Researcher: The target is a putative zinc ribbon domain-containing protein: MKKYKTCQSCGMPLSKDELGGGTEKDGSKSTKYCSHCYMNGEFTQNITAIEMQKFVQNHMIENMKMPKFIAKFFSRGIPKLERWN

The starting binder is a nanobody: ELQLVESGGGLVQAGGSLTVSCAASGFKVSDYPMGWSRQAPGKERELVAGINPAGETVYADTVKGRFTISRDNAKNTLYLQMNSLKPEDTAMYYCARFDLGPSKSPKLQYWGQGTQVTVSG

Computed backbone of the complex, before any changes:
Amino acid sequence: MKKYKTCQSCGMPLSKDELGGGTEKDGSKSTKYCSHCYMNGEFTQNITAIEMQKFVQNHMIENMKMPKFIAKFFSRGIPKLERWN
Amino acid sequence: ELQLVESGGGLVQAGGSLTVSCAASGFKVSDYPMGWSRQAPGKERELVAGINPAGETVYADTVKGRFTISRDNAKNTLYLQMNSLKPEDTAMYYCARFDLGPSKSPKLQYWGQGTQVTVSG
């Protein structure tokens, strides 16, 4: 019973995941996590919520050319995603 | 099927006010980070205002105190109220949806076609 629109690890829209979601250990698709973050029932990166937040911020700044203060603002919700709580 | 359609631009005198709108379809504006950017001739596109799903707002220093971003969730529409307009605010104004995520996502934001705001005087 899920209604996740965004990956509960990194915040990316699940509809944009080319692989249709991450994978559980049995090979089924995750409805919570994107394929970048979650494979074979495990998270692909052993990092903290703050490290994920910084990673997403840097992507927004470098690849989207977003001003730093706006990237920080938009990524502030990442530690509240389900993976980190 | 995602669409963002800006409207409400026009010619306004310096010191005047104008509100531009962005009608969204294919998604709810309340579910994603949204914002307004602008691009003046010969300049790079500049993000000027943002609003997150919780309704918190952020502004670039160049517009802070003069511009107000808001949304009407029932109409699925984003607004930018612009006051005390200056000639340097002249630009094409675009609304955008910003998608968070890791570096491999090919398109992390969507833009409309824009609405022209021209400030004379």

Where do they meet?

Modeller: The site is largely helical and hydrophobic. Binder CDR3 lies against target F55, V56, M60, M64 and the loop around G11, CDR2 covers target F69 and F73, and CDR1 reaches target K5, P13 and F74. Numbering is sequential along each chain, with no antibody scheme. However plausible, all structures and binding effects here are computed, not measured.

Researcher: What does D31Q do in CDR1?

Modeller: Predicted binding is essentially unchanged, so the starting design stays. Glutamine still touches target K5 but loses aspartate's salt bridge to it, suggesting that this charge pair contributes little.

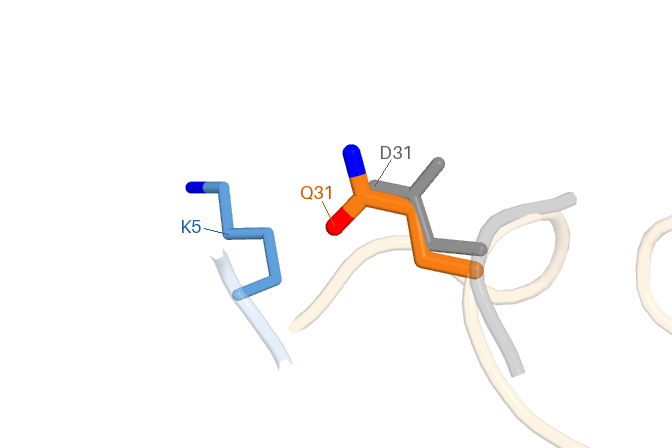
D31Q beside target K5, with the old side chain gray, the new one orange and target residues blue. These views use one predicted model apiece and draw its polar contacts as dashes; the discussion ignores those that don't recur across predictions.

Researcher: And Y59F+L100Y+S103Y, across CDR2 and CDR3?

Modeller: This candidate underperforms in silico. Binder L100 originally nestles against target G11, V56, M60 and F74, while binder Y59 and S103 only graze the target. The replacements cannot be placed reliably, so the cause is unclear.

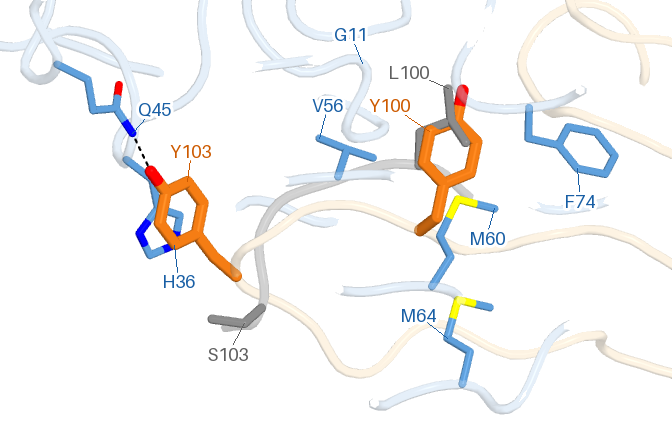
L100Y+S103Y among target residues including G11, H36, V56 and M60.

Researcher: What about V58L in CDR2?

Modeller: Predicted affinity is about level, and the edit is not kept. Valine rests on target F69 and F73. Leucine preserves that hydrophobic character, though its placement is uncertain.

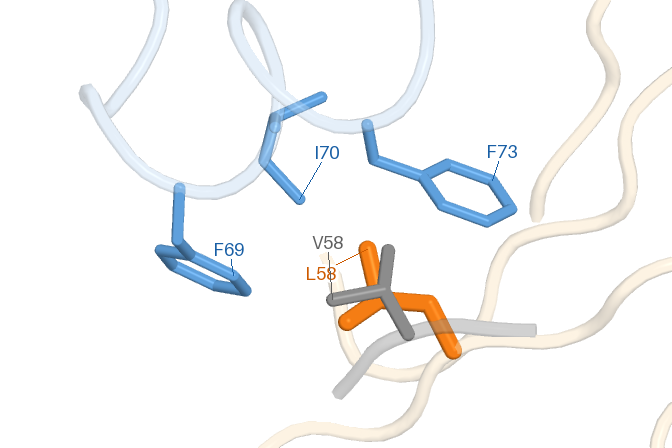
V58L beside target F69, I70 and F73.

Researcher: And N52F, in the same loop?

Modeller: It is predicted to diminish binding. Asparagine lies against target F73. A bulky ring may not fit there, but the modelled structure is too uncertain to tell.

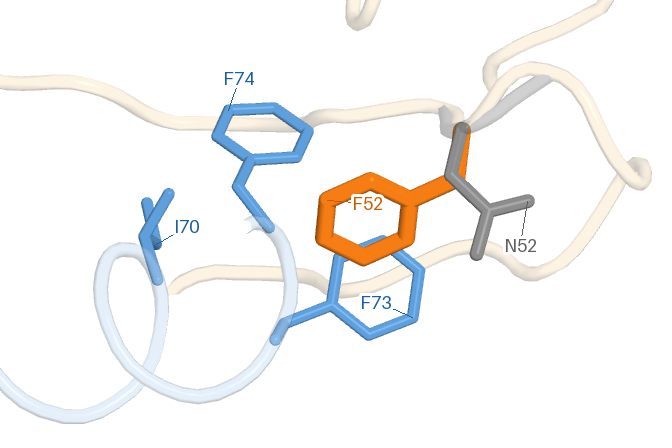
N52F overlaid on the earlier design's pose, near target I70, F73 and F74.

Researcher: How does L100M fare in CDR3?

Modeller: Predicted affinity is lower. Methionine's contacts are unresolved, but the hydrophobic patch around target V56 and M60 may prefer branched leucine to a flexible chain.

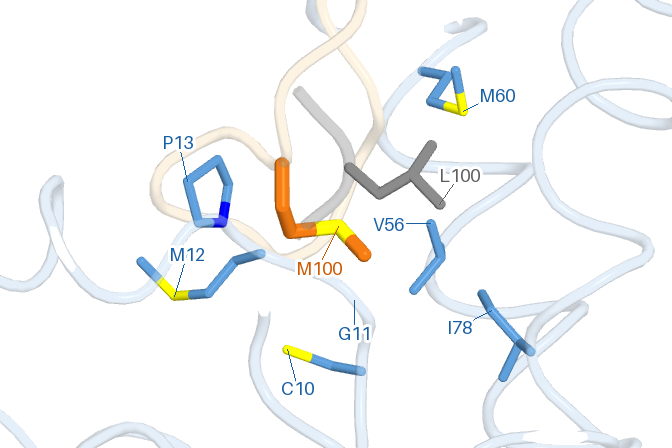
L100M overlaid on the earlier design's pose, near target G11, V56, M60 and I78.

Researcher: What happens with P33N+P106T, in CDR1 and CDR3?

Modeller: Predicted binding is greatly improved, making this the best design so far. Asparagine keeps proline's contact with target F74 and adds a hydrogen bond to its backbone. Threonine brushes target K16 and H36, where proline had no lasting contact, and binder L100 shifts from target F74 to S75. The hydrogen bond may explain the gain, but neither edit is isolated.

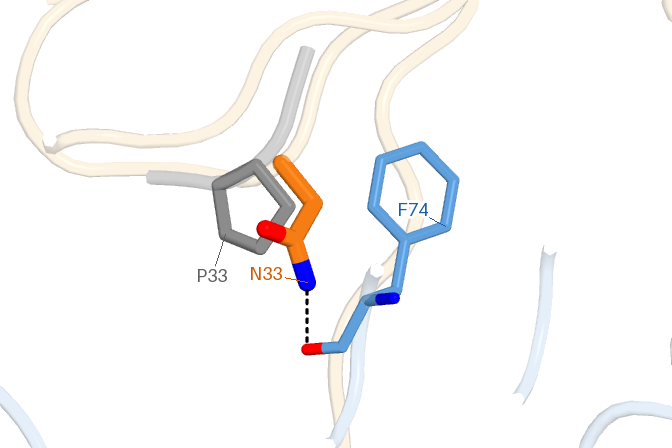
P33N beside target F74.

Researcher: Building on that, what about E56Y+D99Y+Q109M?

Modeller: Predicted affinity is far lower. In CDR2, E56 touches target F73 and forms a salt bridge with target R76, which tyrosine cannot replace. In CDR3, D99 and Q109 meet target P13 and M64. With the new arrangement uncertain, no single edit can be blamed.

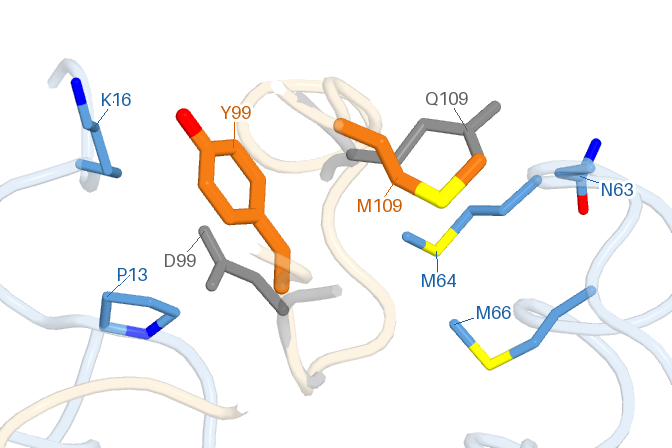
D99Y+Q109M near target P13, K16, N63, M64 and M66.

Researcher: And the CDR3 pair L100M+G101M?

Modeller: It underperforms badly in silico. Binder M100 keeps leucine's contacts except target S75, and binder M101 presses against target C10, M12, F55 and V56, a surface glycine hardly reaches. Meanwhile, binder Y110 loses its packing against target K16. The added bulk may distort the loop.

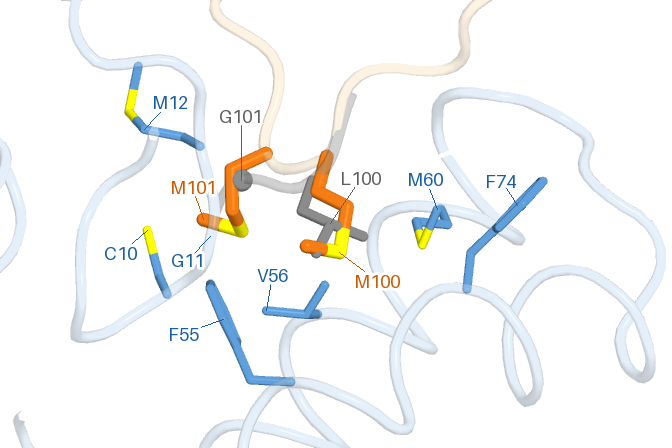
L100M+G101M among target residues including C10, M12, F55 and M60.

Researcher: What of Y32H+N33Y+P102L, in CDR1 and CDR3?

Modeller: Predicted binding is sharply reduced. Histidine loses tyrosine's contact with target P13, and binder L100 leaves target S75. Yet binder Y33 retains the bond to target F74's backbone, and binder L102 adds target V56 and H59 to proline's contacts. These mixed changes do not single out one edit.

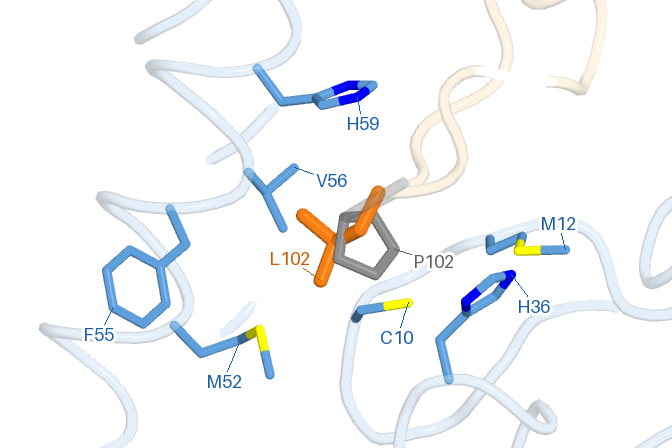
P102L among target residues including C10, F55, V56 and H59.

Researcher: And K28R+Y32F+L100Y, in those same loops?

Modeller: The combination is predicted to diminish binding greatly. Beforehand, binder K28 skims target K5, binder Y32 rests on target P13, and binder L100 occupies the hydrophobic patch. No dependable structure emerges, though tyrosine may be too large for that patch.

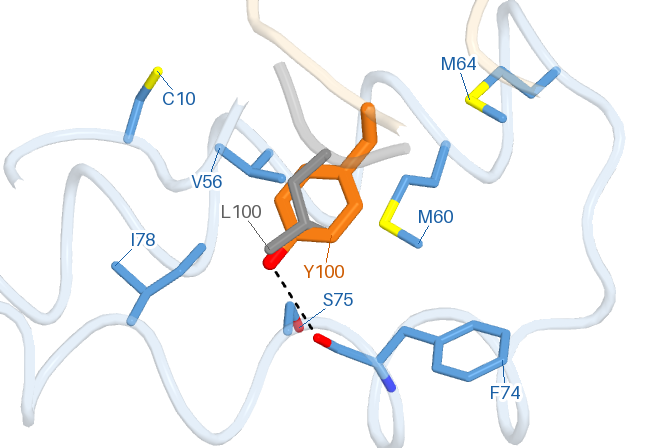
L100Y among target residues including V56, M60, F74 and I78.

Researcher: How about E56D+F98W+T106Y, across CDR2 and CDR3?

Modeller: Predicted affinity is lower. Aspartate preserves the salt bridge to target R76, and tryptophan keeps phenylalanine's contacts with target M66 and F74. Tyrosine goes beyond threonine's light touch, reaching target M12, K16 and D17 and hydrogen bonding to target H36. The contacts do not explain the decline.

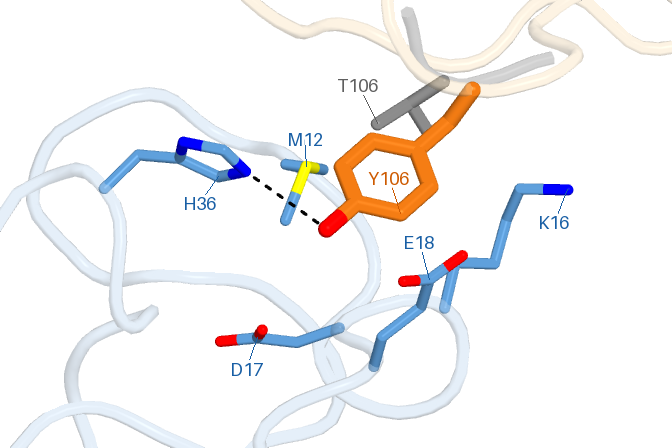
T106Y beside target M12, K16, D17, E18 and H36.

Researcher: What about N33W+Y59W+F98Y, one edit per CDR?

Modeller: This candidate heavily underperforms in silico. Binder N33 and F98 both adjoin target F74, while binder Y59 grazes target F69. Crowding around target F74 is conceivable, but the new side chains have no reliable placement.

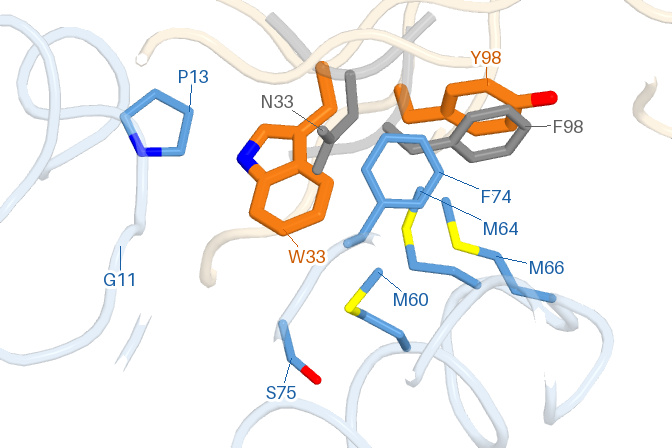
N33W+F98Y near target residues including M64, M66 and F74.

Researcher: And V58T+G101M+T106W, in CDR2 and CDR3?

Modeller: Predicted binding is much reduced. Threonine loses valine's contact with target I70, methionine again extends toward target C10 and F55, and tryptophan finds no steady partner. Binder P102 and Q109 lose their packing against target C10 and M64, hinting that CDR3 is displaced.

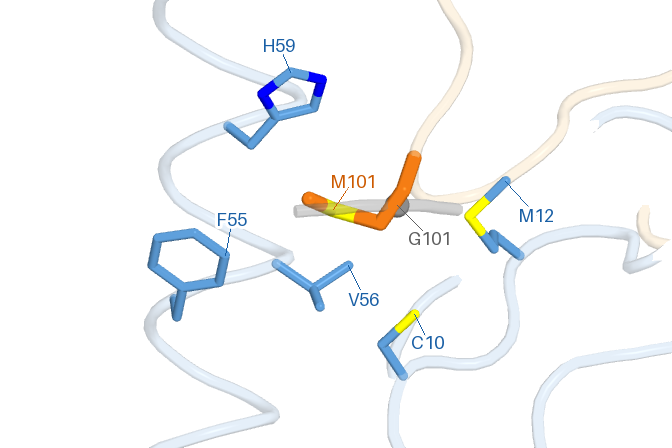
G101M beside target C10, M12, F55, V56 and H59.

Researcher: What does T57L+Y59I+P102L do in those loops?

Modeller: It is predicted to boost binding and becomes the best design so far. Binder positions 57 and 59 still only skim target F73 and F69. At 102, leucine keeps target F55 and trades target C10 for H36, M52 and V56, while binder T106 settles against target K16. Better hydrophobic filling is plausible, but P102L also appears in a much poorer candidate, so its companion edits matter.

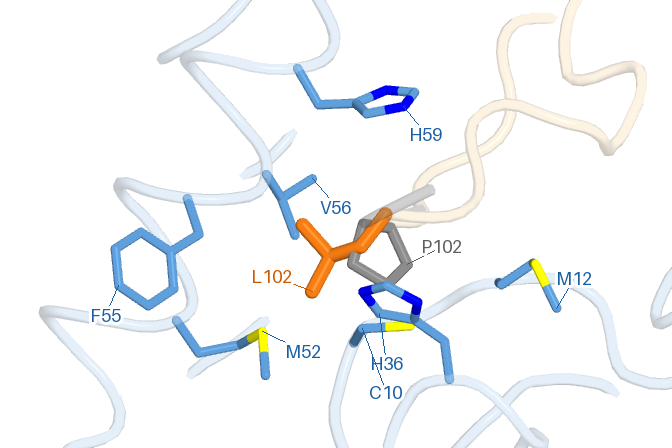
P102L among target residues including H36, M52, F55 and V56.

Researcher: From there, what about L102I?

Modeller: Predicted affinity is higher, so isoleucine is carried forward. It keeps target H36 and F55 but gives up target M52 and V56. Contacts alone do not explain the gain; branching nearer the backbone may steady CDR3.

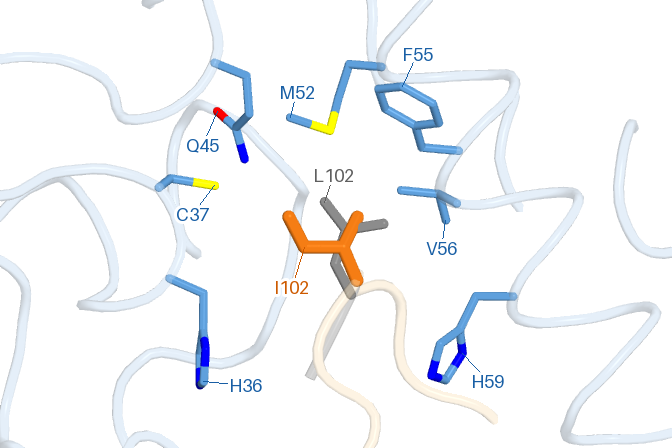
L102I among target residues including H36, M52, F55 and V56.

Researcher: And nearby L100F?

Modeller: Predicted binding is greatly reduced. Phenylalanine keeps most of leucine's contacts, exchanges target S75 for F74 and adds a backbone hydrogen bond with target M12. Binder L108 moves from target M12 to M64, suggesting that the ring fits only through a costly loop rearrangement.

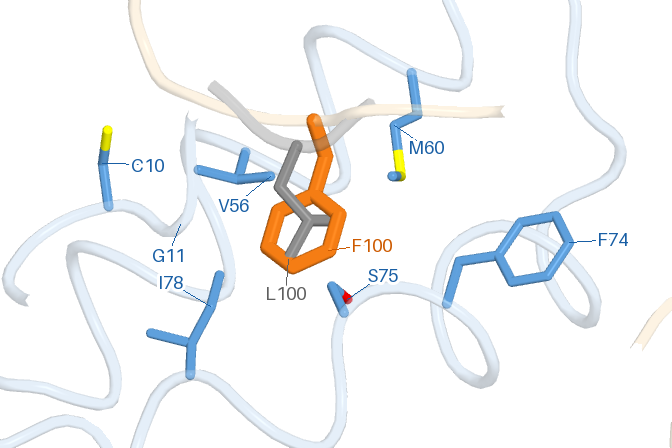
L100F among target residues including G11, V56, M60 and F74.

Researcher: How does N33T+D99N+S103T fare, across CDR1 and CDR3?

Modeller: It underperforms severely in silico. In the best design so far, binder N33 hydrogen bonds to target F74, binder D99 touches target P13, and binder S103 hydrogen bonds to target H36 and, through its backbone, H59. The threonines might disturb these bonds, but their geometry is uncertain.

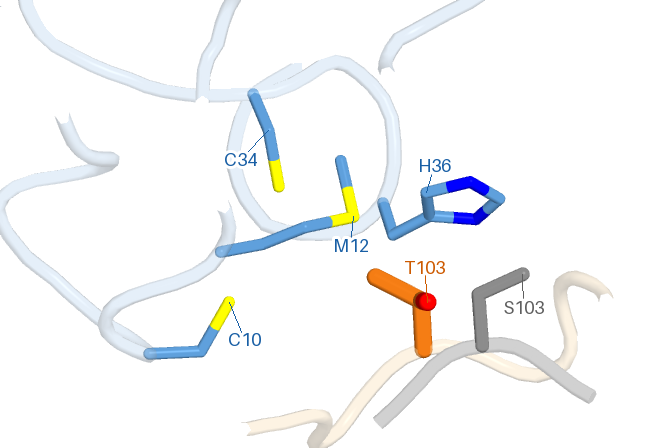
S103T overlaid on the earlier design's pose, near target C10, M12, C34 and H36.

Researcher: And K28R alone, in CDR1?

Modeller: Predicted binding is about the same, so lysine stays. Neither side chain holds a steady target contact. Binder I102 loses its packing against target F55, with little apparent cost.

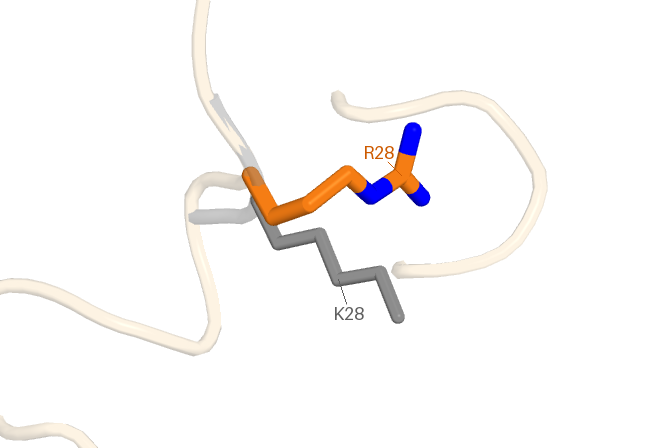
K28R, with no target residue close enough to be drawn.

Researcher: Which design ranks highest overall?

Modeller: The one carrying P33N+T57L+Y59I+P102I+P106T, with a confidently modelled interface and far better predicted binding than the start: ELQLVESGGGLVQAGGSLTVSCAASGFKVSDYNMGWSRQAPGKERELVAGINPAGELVIADTVKGRFTISRDNAKNTLYLQMNSLKPEDTAMYYCARFDLGISKSTKLQYWGQGTQVTVSG

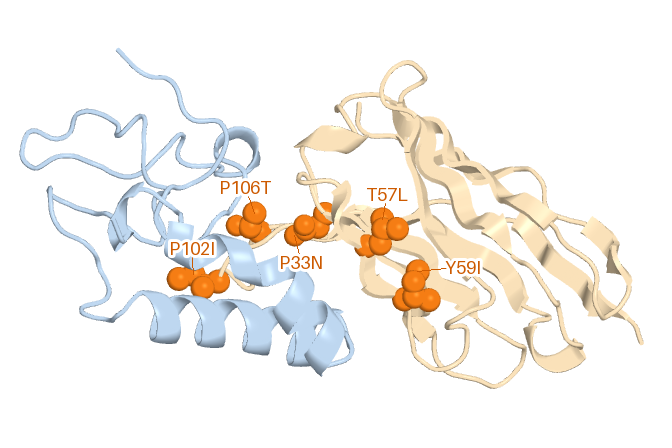
The whole final complex, target pale blue and binder pale orange, with side chains that differ from the start as orange spheres.

Researcher: What does this target want from a binder?

Modeller: The predictions favor compact, branched hydrophobic side chains in CDR3: leucine at 100 against target V56, M60 and I78, and isoleucine at 102 against target H36 and F55. Binder V58 and F98 cover the aromatic stretch from target F69 to F74. Around this core, the favored design places small polar residues, with binder N33, S103 and T106 hydrogen bonding to target F74's backbone, H36 and E18, respectively, while acidic binder E56 pairs with target R76. Their individual contributions remain unseparated.

Modest edits at binder positions 28, 31 and 58 appear tolerated. The predictions argue against methionine or aromatics at binder position 100 and phenylalanine at 52. Less certainly, since the evidence comes from combined edits, they disfavor methionine at 101 and large rings at 33, 98 or 106. Fit appears to matter more here than extra contact.